The target was an SRPBCC family protein from Actinomycetota, possibly a single domain of it: MASIRRSQHIAAQADDVWALVGDAGRLAEWFPGLSDVTVEGTIRTVTLGSGIPLTEEIVTCDPISRRFAYSITGGLLRHHRGTIDVFDLGDGTTLVSYATDAEPDVMALVIGGAAGAGLRNVKALLEHDSTSGATQLIEGNT

The starting design was a minibinder of 69 residues: MPSPYKRLLKDIYLDFLDAFFPDPEDEDFTDEDIKAIRTALSFFDLSPDELEERFGSNDNFRAFLDRLR

In silico complex, binder last:
Amino acid sequence: MASIRRSQHIAAQADDVWALVGDAGRLAEWFPGLSDVTVEGTIRTVTLGSGIPLTEEIVTCDPISRRFAYSITGGLLRHHRGTIDVFDLGDGTTLVSYATDAEPDVMALVIGGAAGAGLRNVKALLEHDSTSGATQLIEGNT
Amino acid sequence: MPSPYKRLLKDIYLDFLDAFFPDPEDEDFTDEDIKAIRTALSFFDLSPDELEERFGSNDNFRAFLDRLR
């Protein structure tokens, strides 16, 4: 079994990052290569580019600790756990950790790589919409 | 003969690889990425022709193919 971790610093508030990565139904907005995502309770179904469906169980979605964890189910992998942790750095920026544990090892490597690309997309989405870090923001009369 | 399970797992692996194909000119692309892909080729008994058939239109794959050979 391999254990792969990708991390990403994001110049955005932890709550904004969590609103995206902590929402199971929004996975296809940032995780690459998914053609569809549906959620029914704790069961998420993702559709890969070839049309292959993967069924997943959400095992943790905790907005207090900002942890999201899930597993691919149905006996497809001997083991799989994906874990996303969102850390408020206290300076208006965020660190995201995305761990992939899987067996066989080749699946941990490729899913972990896709997860890392997904985190780069999260960074681009949340930082790119910022027009200027030096410009005063007028959101909500601030 | 490869099991039906191994063939399904290969198709899923290739779907993930297509979604995440590292840019060979990316500074984050390393010899470990090459080693991981070669390990998967051996695990799944994949050939360069099979990869070209699946990924021939992927620009990152074309730039990467020479490193796999």
């Amino acid at each position: 079994m391999a254990s792969i971790r990708r991390s990403q610093h994001i110049a955005a508030q932890a709550d904004d990052v969590w609103a995206l990565v902590g929402d199971a139904g929004r996975l296809a907005e940032w995780f690459p290569g998914l053609s569809d995502v549906t959620v029914e309770g704790t069961i998420r179904t993702v559709t890969l580019g070839s049309g292959i469906p993967l069924t997943e169980e959400i095992v943790t979605c905790d907005p207090i600790s900002r942890r999201f964890a899930y597993s691919i189910t149905g006996g497809l992998l001997r083991h799989h756990r994906g874990t996303i942790d969102v850390f408020d750095l206290g300076d208006g920026t965020t660190l995201v950790s995305y761990a992939t544990d899987a067996e066989p090892d080749v699946m941990a490597l490729v899913i972990g790589g896709a997860a890392g690309a997904g985190l780069r997309n999260v960074k681009a989405l949340l930082e790119h919409d910022s027009t200027s870090g030096a410009t005063q923001l007028i959101e909500g009369n601030t | 003969m490869p099991s039906p399970y191994k063939r399904l797992l290969k198709d899923i692996y290739l779907d993930f690889l297509d979604a995440f194909f590292p840019d060979p000119e990316d500074e984050d692309f390393t010899d470990e990425d090459i080693k991981a892909i070669r390990t998967a080729l051996s695990f799944f008994d994949l050939s360069p022709d099979e990869l070209e058939e699946r990924f021939g239109s992927n620009d990152n794959f074309r730039a990467f193919l020479d490193r796999l050979r």

The site was largely nonpolar. A target helix carrying Val106, Met107, Val110 and Ile111 lay beside Leu48, Ile52 and Leu54 on the strands and Phe31, Pro32 and Leu76 on loops. The binder laid its first helix across this surface and rested its second against Val106. All structures and outcomes here were computed, and none was measured in a laboratory. Every replacement was made in the binder, and each variant was compared with the working design, the best up to that point.

The first variant had serine in place of Asp11, which grazed the target's Ile52, and tyrosine in place of Phe44, which lay against its Val106. Predicted binding was far weaker. No reliable complex emerged, and the two effects could not be separated, so the starting design was retained.

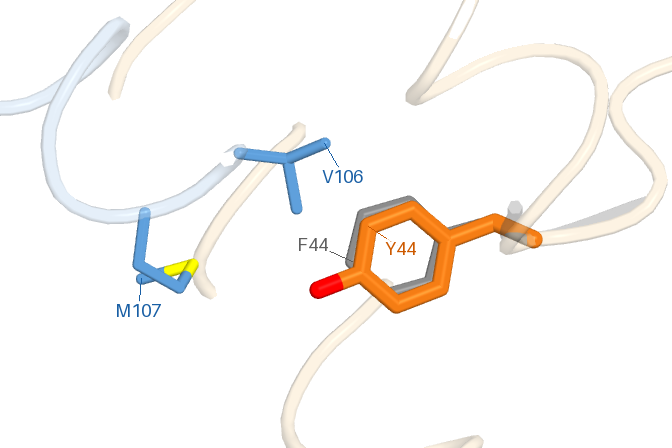
Tyrosine in place of Phe44 near the target's Val106 and Met107, with the old side chain gray, the new one orange and target residues blue. Throughout, dashed lines are the polar contacts of just the one model drawn; the discussion ignores those that don't recur across predictions.

Next came valine in place of Pro24, lysine in place of Thr39 and tyrosine in place of Phe43. The proline had no stable target contact, the threonine brushed the target's Val106, and the phenylalanine rested on Pro104 and Val106. This was a better predicted binder and became the working design. Lys39 leaned on Val106 and formed a salt bridge with the target's Asp105, Tyr43 kept the earlier ring's contacts, and Val24 just reached the target's Arg120. The binder's Asp33 and Ile37 also settled against Leu109 of the target. Lysine, with its greasy stem and charged tip, plausibly suited a nonpolar patch beside an acid, though no replacement was tested alone.

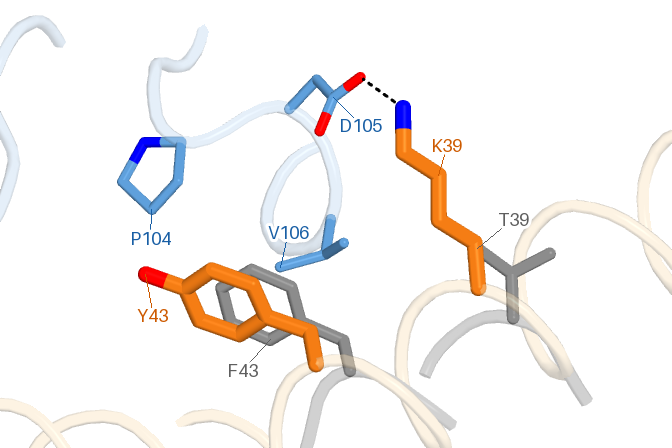
Tyrosine in place of Phe43 and lysine in place of Thr39, with the target's Pro104, Asp105 and Val106.

Tyrosine in place of Asn60 altered a residue in the fourth helix that made no lasting contact with the target. The prediction was essentially unchanged, and the replacement was not kept. The tyrosine also stayed clear of the interface, although the binder's Phe44 now touched the target's Met107.

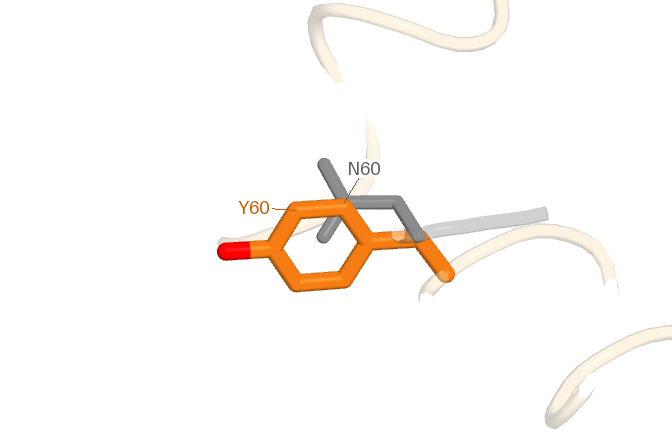
Tyrosine in place of Asn60, with no target residue near enough to draw.

Glutamine in place of Tyr13 exchanged a first-helix ring that lay on the target's Met107 and Val110. The variant was strongly disfavored by the calculation and set aside. It had no dependable pose, presumably because a flexible, polar amide covered those nonpolar side chains less well than a broad ring.

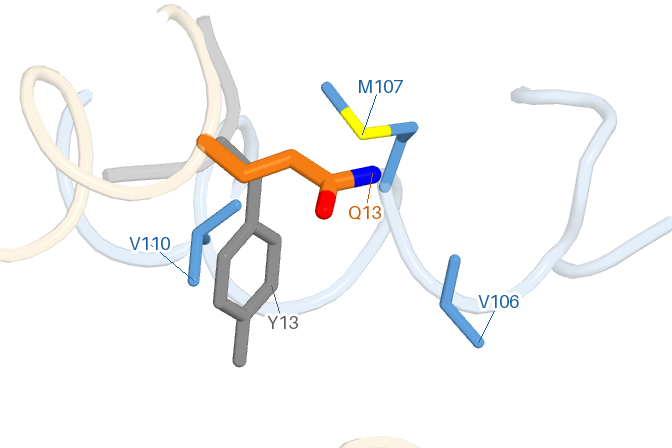
Glutamine in place of Tyr13, laid onto the earlier design's pose, with the target's Val106, Met107 and Val110.

Alanine in place of Glu27, a loop residue, was combined with tyrosine in place of Asn60. Neither original side chain held a steady contact with the target. Predicted binding stayed about level, and the working design stood. The new side chains were likewise disengaged, which probably explained the indifference.

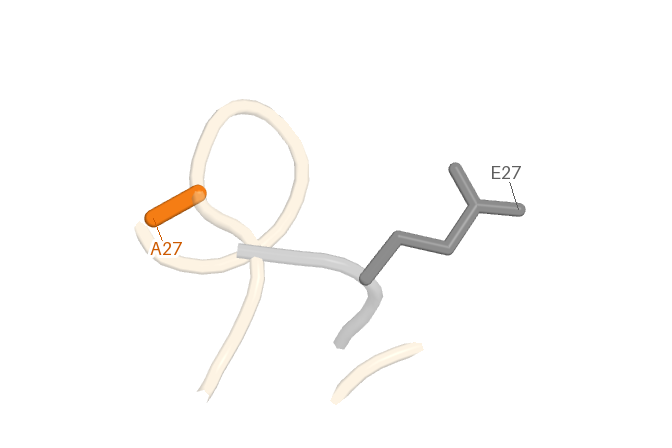
Alanine in place of Glu27, with the old binder laid onto the new pose and no target residue within drawing range.

Another variant joined glutamine in place of Tyr13 with serine in place of Ala19 and alanine in place of Gly56. Tyr13 covered the target's Met107 and Val110, Ala19 touched its Pro32, and Gly56 had no stable contact. The variant was predicted to bind far worse and was dropped. Its placement was uncertain, and since Gln13 alone had done as much, little could be learned about the other two.

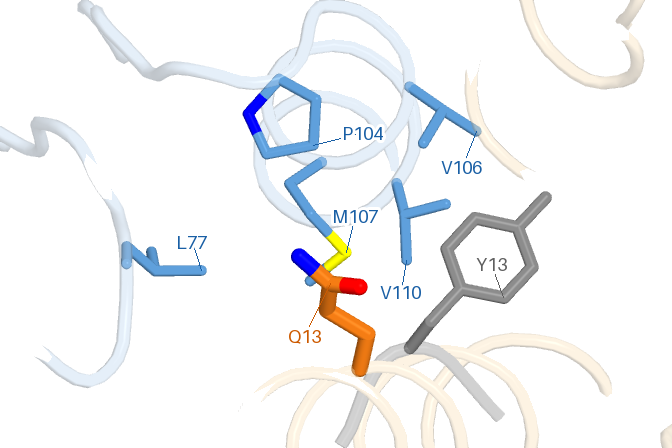
Glutamine in place of Tyr13, with the target's Leu77, Pro104, Val106, Met107 and Val110.

The same replacements at Tyr13 and Ala19 were then tried with glutamine in place of Asp23, a loop residue that lay against the target's Ala117 and paired with its Arg120. The result was a much poorer predicted binder, and it was discarded. No convincing complex formed. Neutralizing the acid may have added to the loss, but Gln13 could account for it unaided.

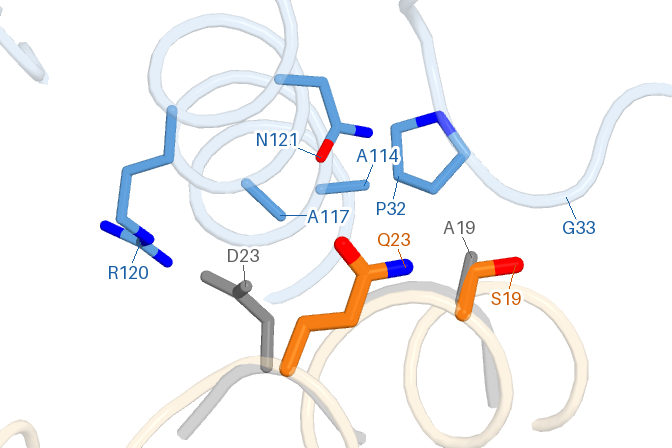
Glutamine in place of Asp23 and serine in place of Ala19, laid onto the earlier design's pose, with target residues including Pro32, Ala117 and Arg120.

Glutamate in place of Asp33, which rested on the target's Leu109, was paired with tyrosine in place of the noncontacting Asn60. The calculation favored this variant, and both replacements entered the working design. Glu33 kept the leucine contact and gained a salt bridge to the target's Arg6, probably through the reach of its extra methylene. The binder's Asp15 added a hydrogen bond to the backbone of the target's Ser50, and Phe44 met the target's Met107. Tyr60 remained off the interface and had made little difference alone, so the glutamate was the likelier cause.

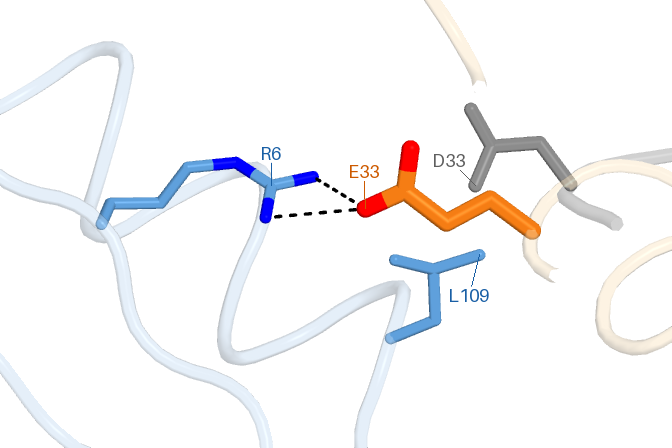
Glutamate in place of Asp33, with the target's Arg6 and Leu109.

Glutamate in place of Tyr5 and lysine in place of Phe20 changed both ends of the first helix. Tyr5 lay on the target's Leu76 and hydrogen-bonded to its backbone, while Phe20 covered its Gly113 and Ala114. This variant was expected to be a weaker binder and was not adopted. Glu5 only skimmed Leu76, Lys20 hardly reached Gly113, and the salt bridge from the binder's Glu33 was among the other contacts lost. Charged side chains seemed poor substitutes for rings on these uncharged surfaces, though the share of each was unknown.

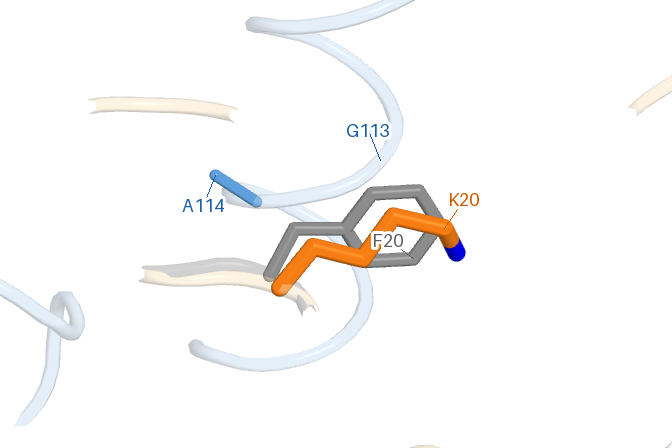
Lysine in place of Phe20, with the target's Gly113 and Ala114.

Methionine in place of Phe16 altered the center of the interface, where the ring sat among the target's Phe31, Leu48, Leu54, Val110 and Ile111. Predicted binding fell sharply, and the phenylalanine stayed. Methionine still touched Phe31, Val110 and Ile111 but missed both leucines, and the binder's neighboring Asp15 lost contacts with the target's Leu48 and Ser50. Nonpolar character was apparently not enough, and the pocket seemed to need the width of a ring to join its helix and strand walls.

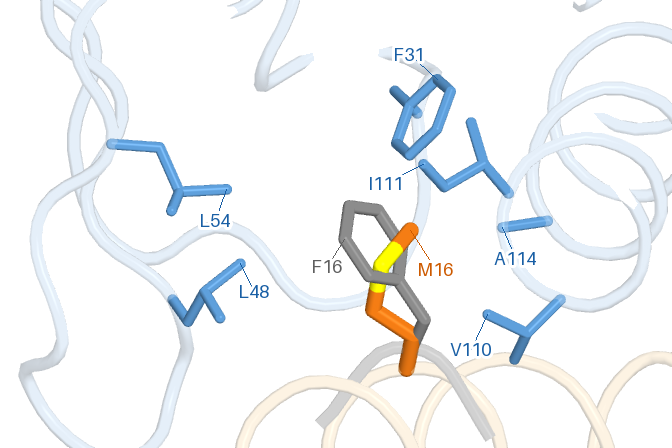
Methionine in place of Phe16, with the target's Phe31, Leu48, Leu54, Val110, Ile111 and Ala114.

Glutamine in place of Tyr43 removed a second-helix ring that leaned on the target's Val106. The variant was predicted to bind much worse and was not retained. It could not be positioned with confidence. Phenylalanine and tyrosine had both been accommodated here, which suggested that the ring was what mattered.

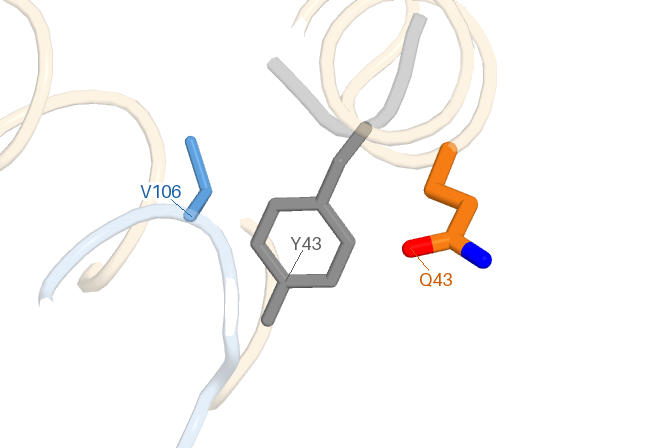
Glutamine in place of Tyr43, with the target's Val106.

Tyrosine in place of Phe44 was then tried by itself, at a position now touching the target's Val106 and Met107. It was heavily disfavored by the calculation, and the working design was unchanged. Again no reliable complex appeared, so this replacement may have sufficed to spoil the first variant. A hydroxyl, acceptable at position 43, probably lacked room or a hydrogen-bonding partner at 44.

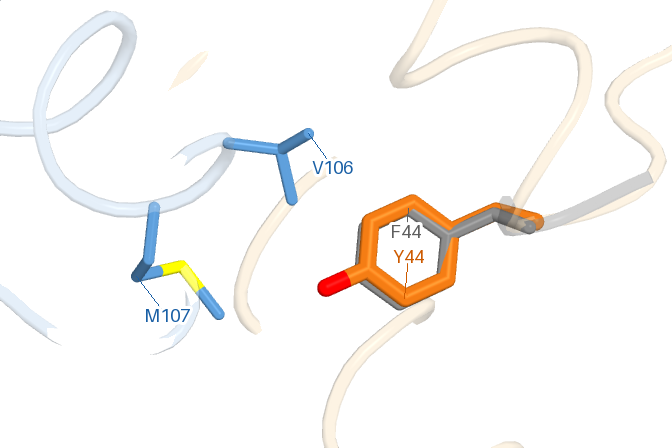
Tyrosine in place of Phe44, with the target's Val106 and Met107.

Glutamine in place of Tyr13 was combined with methionine in place of Phe20 and alanine in place of Glu33. The original residues respectively engaged the target's Met107 and Val110, its Gly113 and Ala114, and its Arg6 and Leu109. Predicted binding was far weaker, and nothing was carried forward. Like every variant bearing Gln13, this one lacked a credible pose, which obscured the effects of the other replacements.

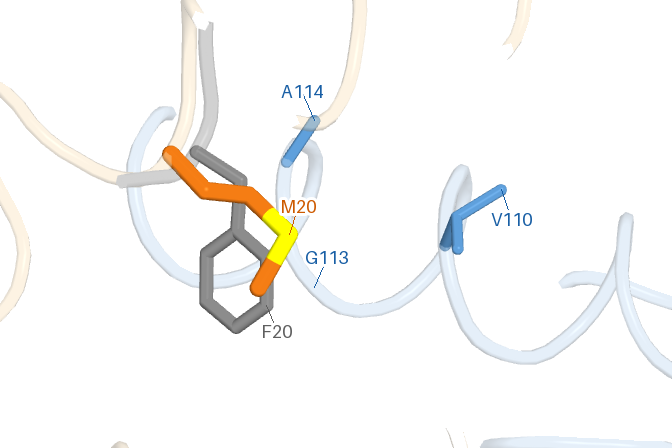
Methionine in place of Phe20, with the target's Val110, Gly113 and Ala114.

Phenylalanine in place of Leu9 came with threonine in place of Ile37. The leucine nestled against the target's Pro104 and Met107, and the isoleucine against its Leu109. The pair gave a far poorer predicted binder and was left behind. With no settled pose to inspect, crowding by the larger ring and loss of nonpolar surface at position 37 both remained possible causes.

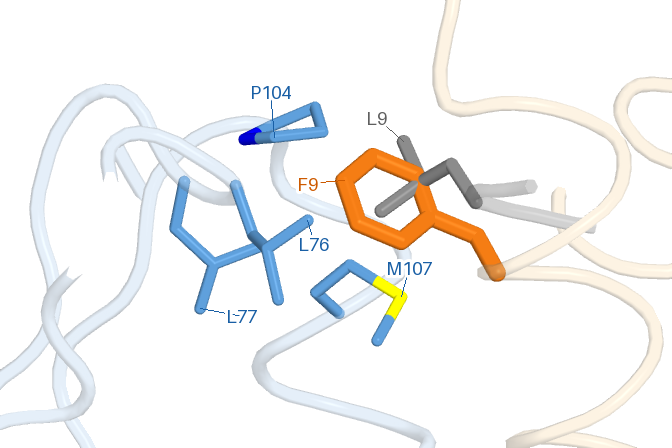
Phenylalanine in place of Leu9, with the target's Leu76, Leu77, Pro104 and Met107.

Asparagine in place of Asp26 neutralized a loop residue lying against the target's Arg120. Predicted binding was stronger, and the variant became the working design. Asn26 touched the same arginine, so the contacts did not explain the gain. The aspartate had formed no salt bridge, and removing its charge may have eased repulsion within the binder's very acidic loop.

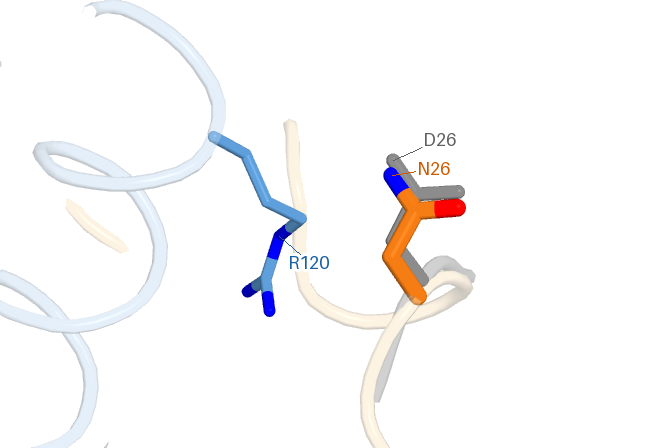
Asparagine in place of Asp26, with the target's Arg120.

Alanine in place of Glu27 was then tested alone, in a working design where the glutamate formed salt bridges with the target's Arg6 and Arg120. The variant was expected to be a much weaker binder and was not kept. Alanine made no steady contact, and the binder's Asp23 no longer lay against Arg120. The replacement had mattered little while Glu27 was disengaged, so its cost evidently depended on the pose and the surrounding sequence.

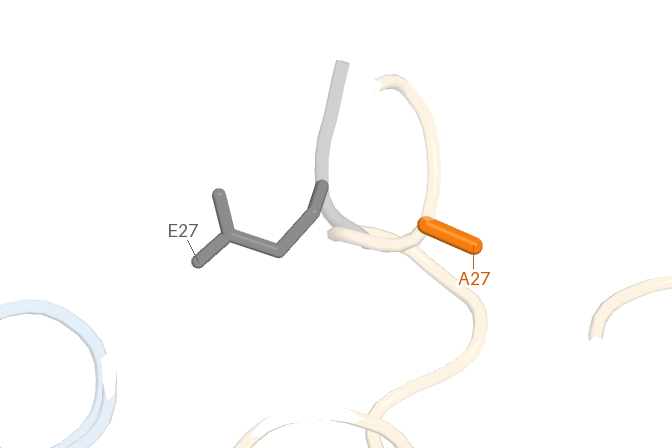
Alanine in place of Glu27, with the old binder laid onto the new pose and no target residue close enough to show.

The best design overall carried Val24, Asn26, Glu33, Lys39, Tyr43 and Tyr60. It had a confidently modelled interface and was a far better predicted binder than the start: MPSPYKRLLKDIYLDFLDAFFPDVENEDFTDEEIKAIRKALSYFDLSPDELEERFGSNDYFRAFLDRLR

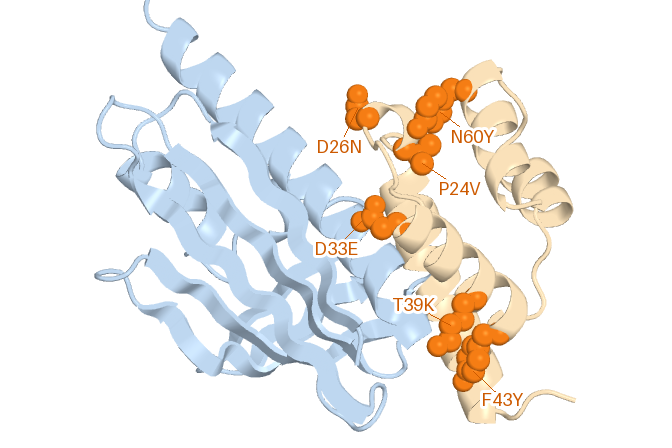
The whole final complex, with the target pale blue, the binder pale orange and the side chains that differ from the start as orange spheres.

For this target, the predictions favored an aromatic core with complementary charges around it. The clearest preferences were for Phe16 in the central pocket, Tyr13 over the target's Met107 and Val110, a ring at position 43 against its Val106, and phenylalanine without a hydroxyl at 44. The binder's Tyr5, Leu9, Phe20 and Ile37 also appeared worth keeping, although they were changed only in combinations. At the rim, the favored arrangement set the binder's acidic Asp23, Glu27 and Glu33 against the target's Arg6 and Arg120, and Lys39 against its Asp105, with neutral asparagine at 26. The calculations argued against trading interface rings for slimmer or polar side chains, and against removing an acid once it bridged the two arginines.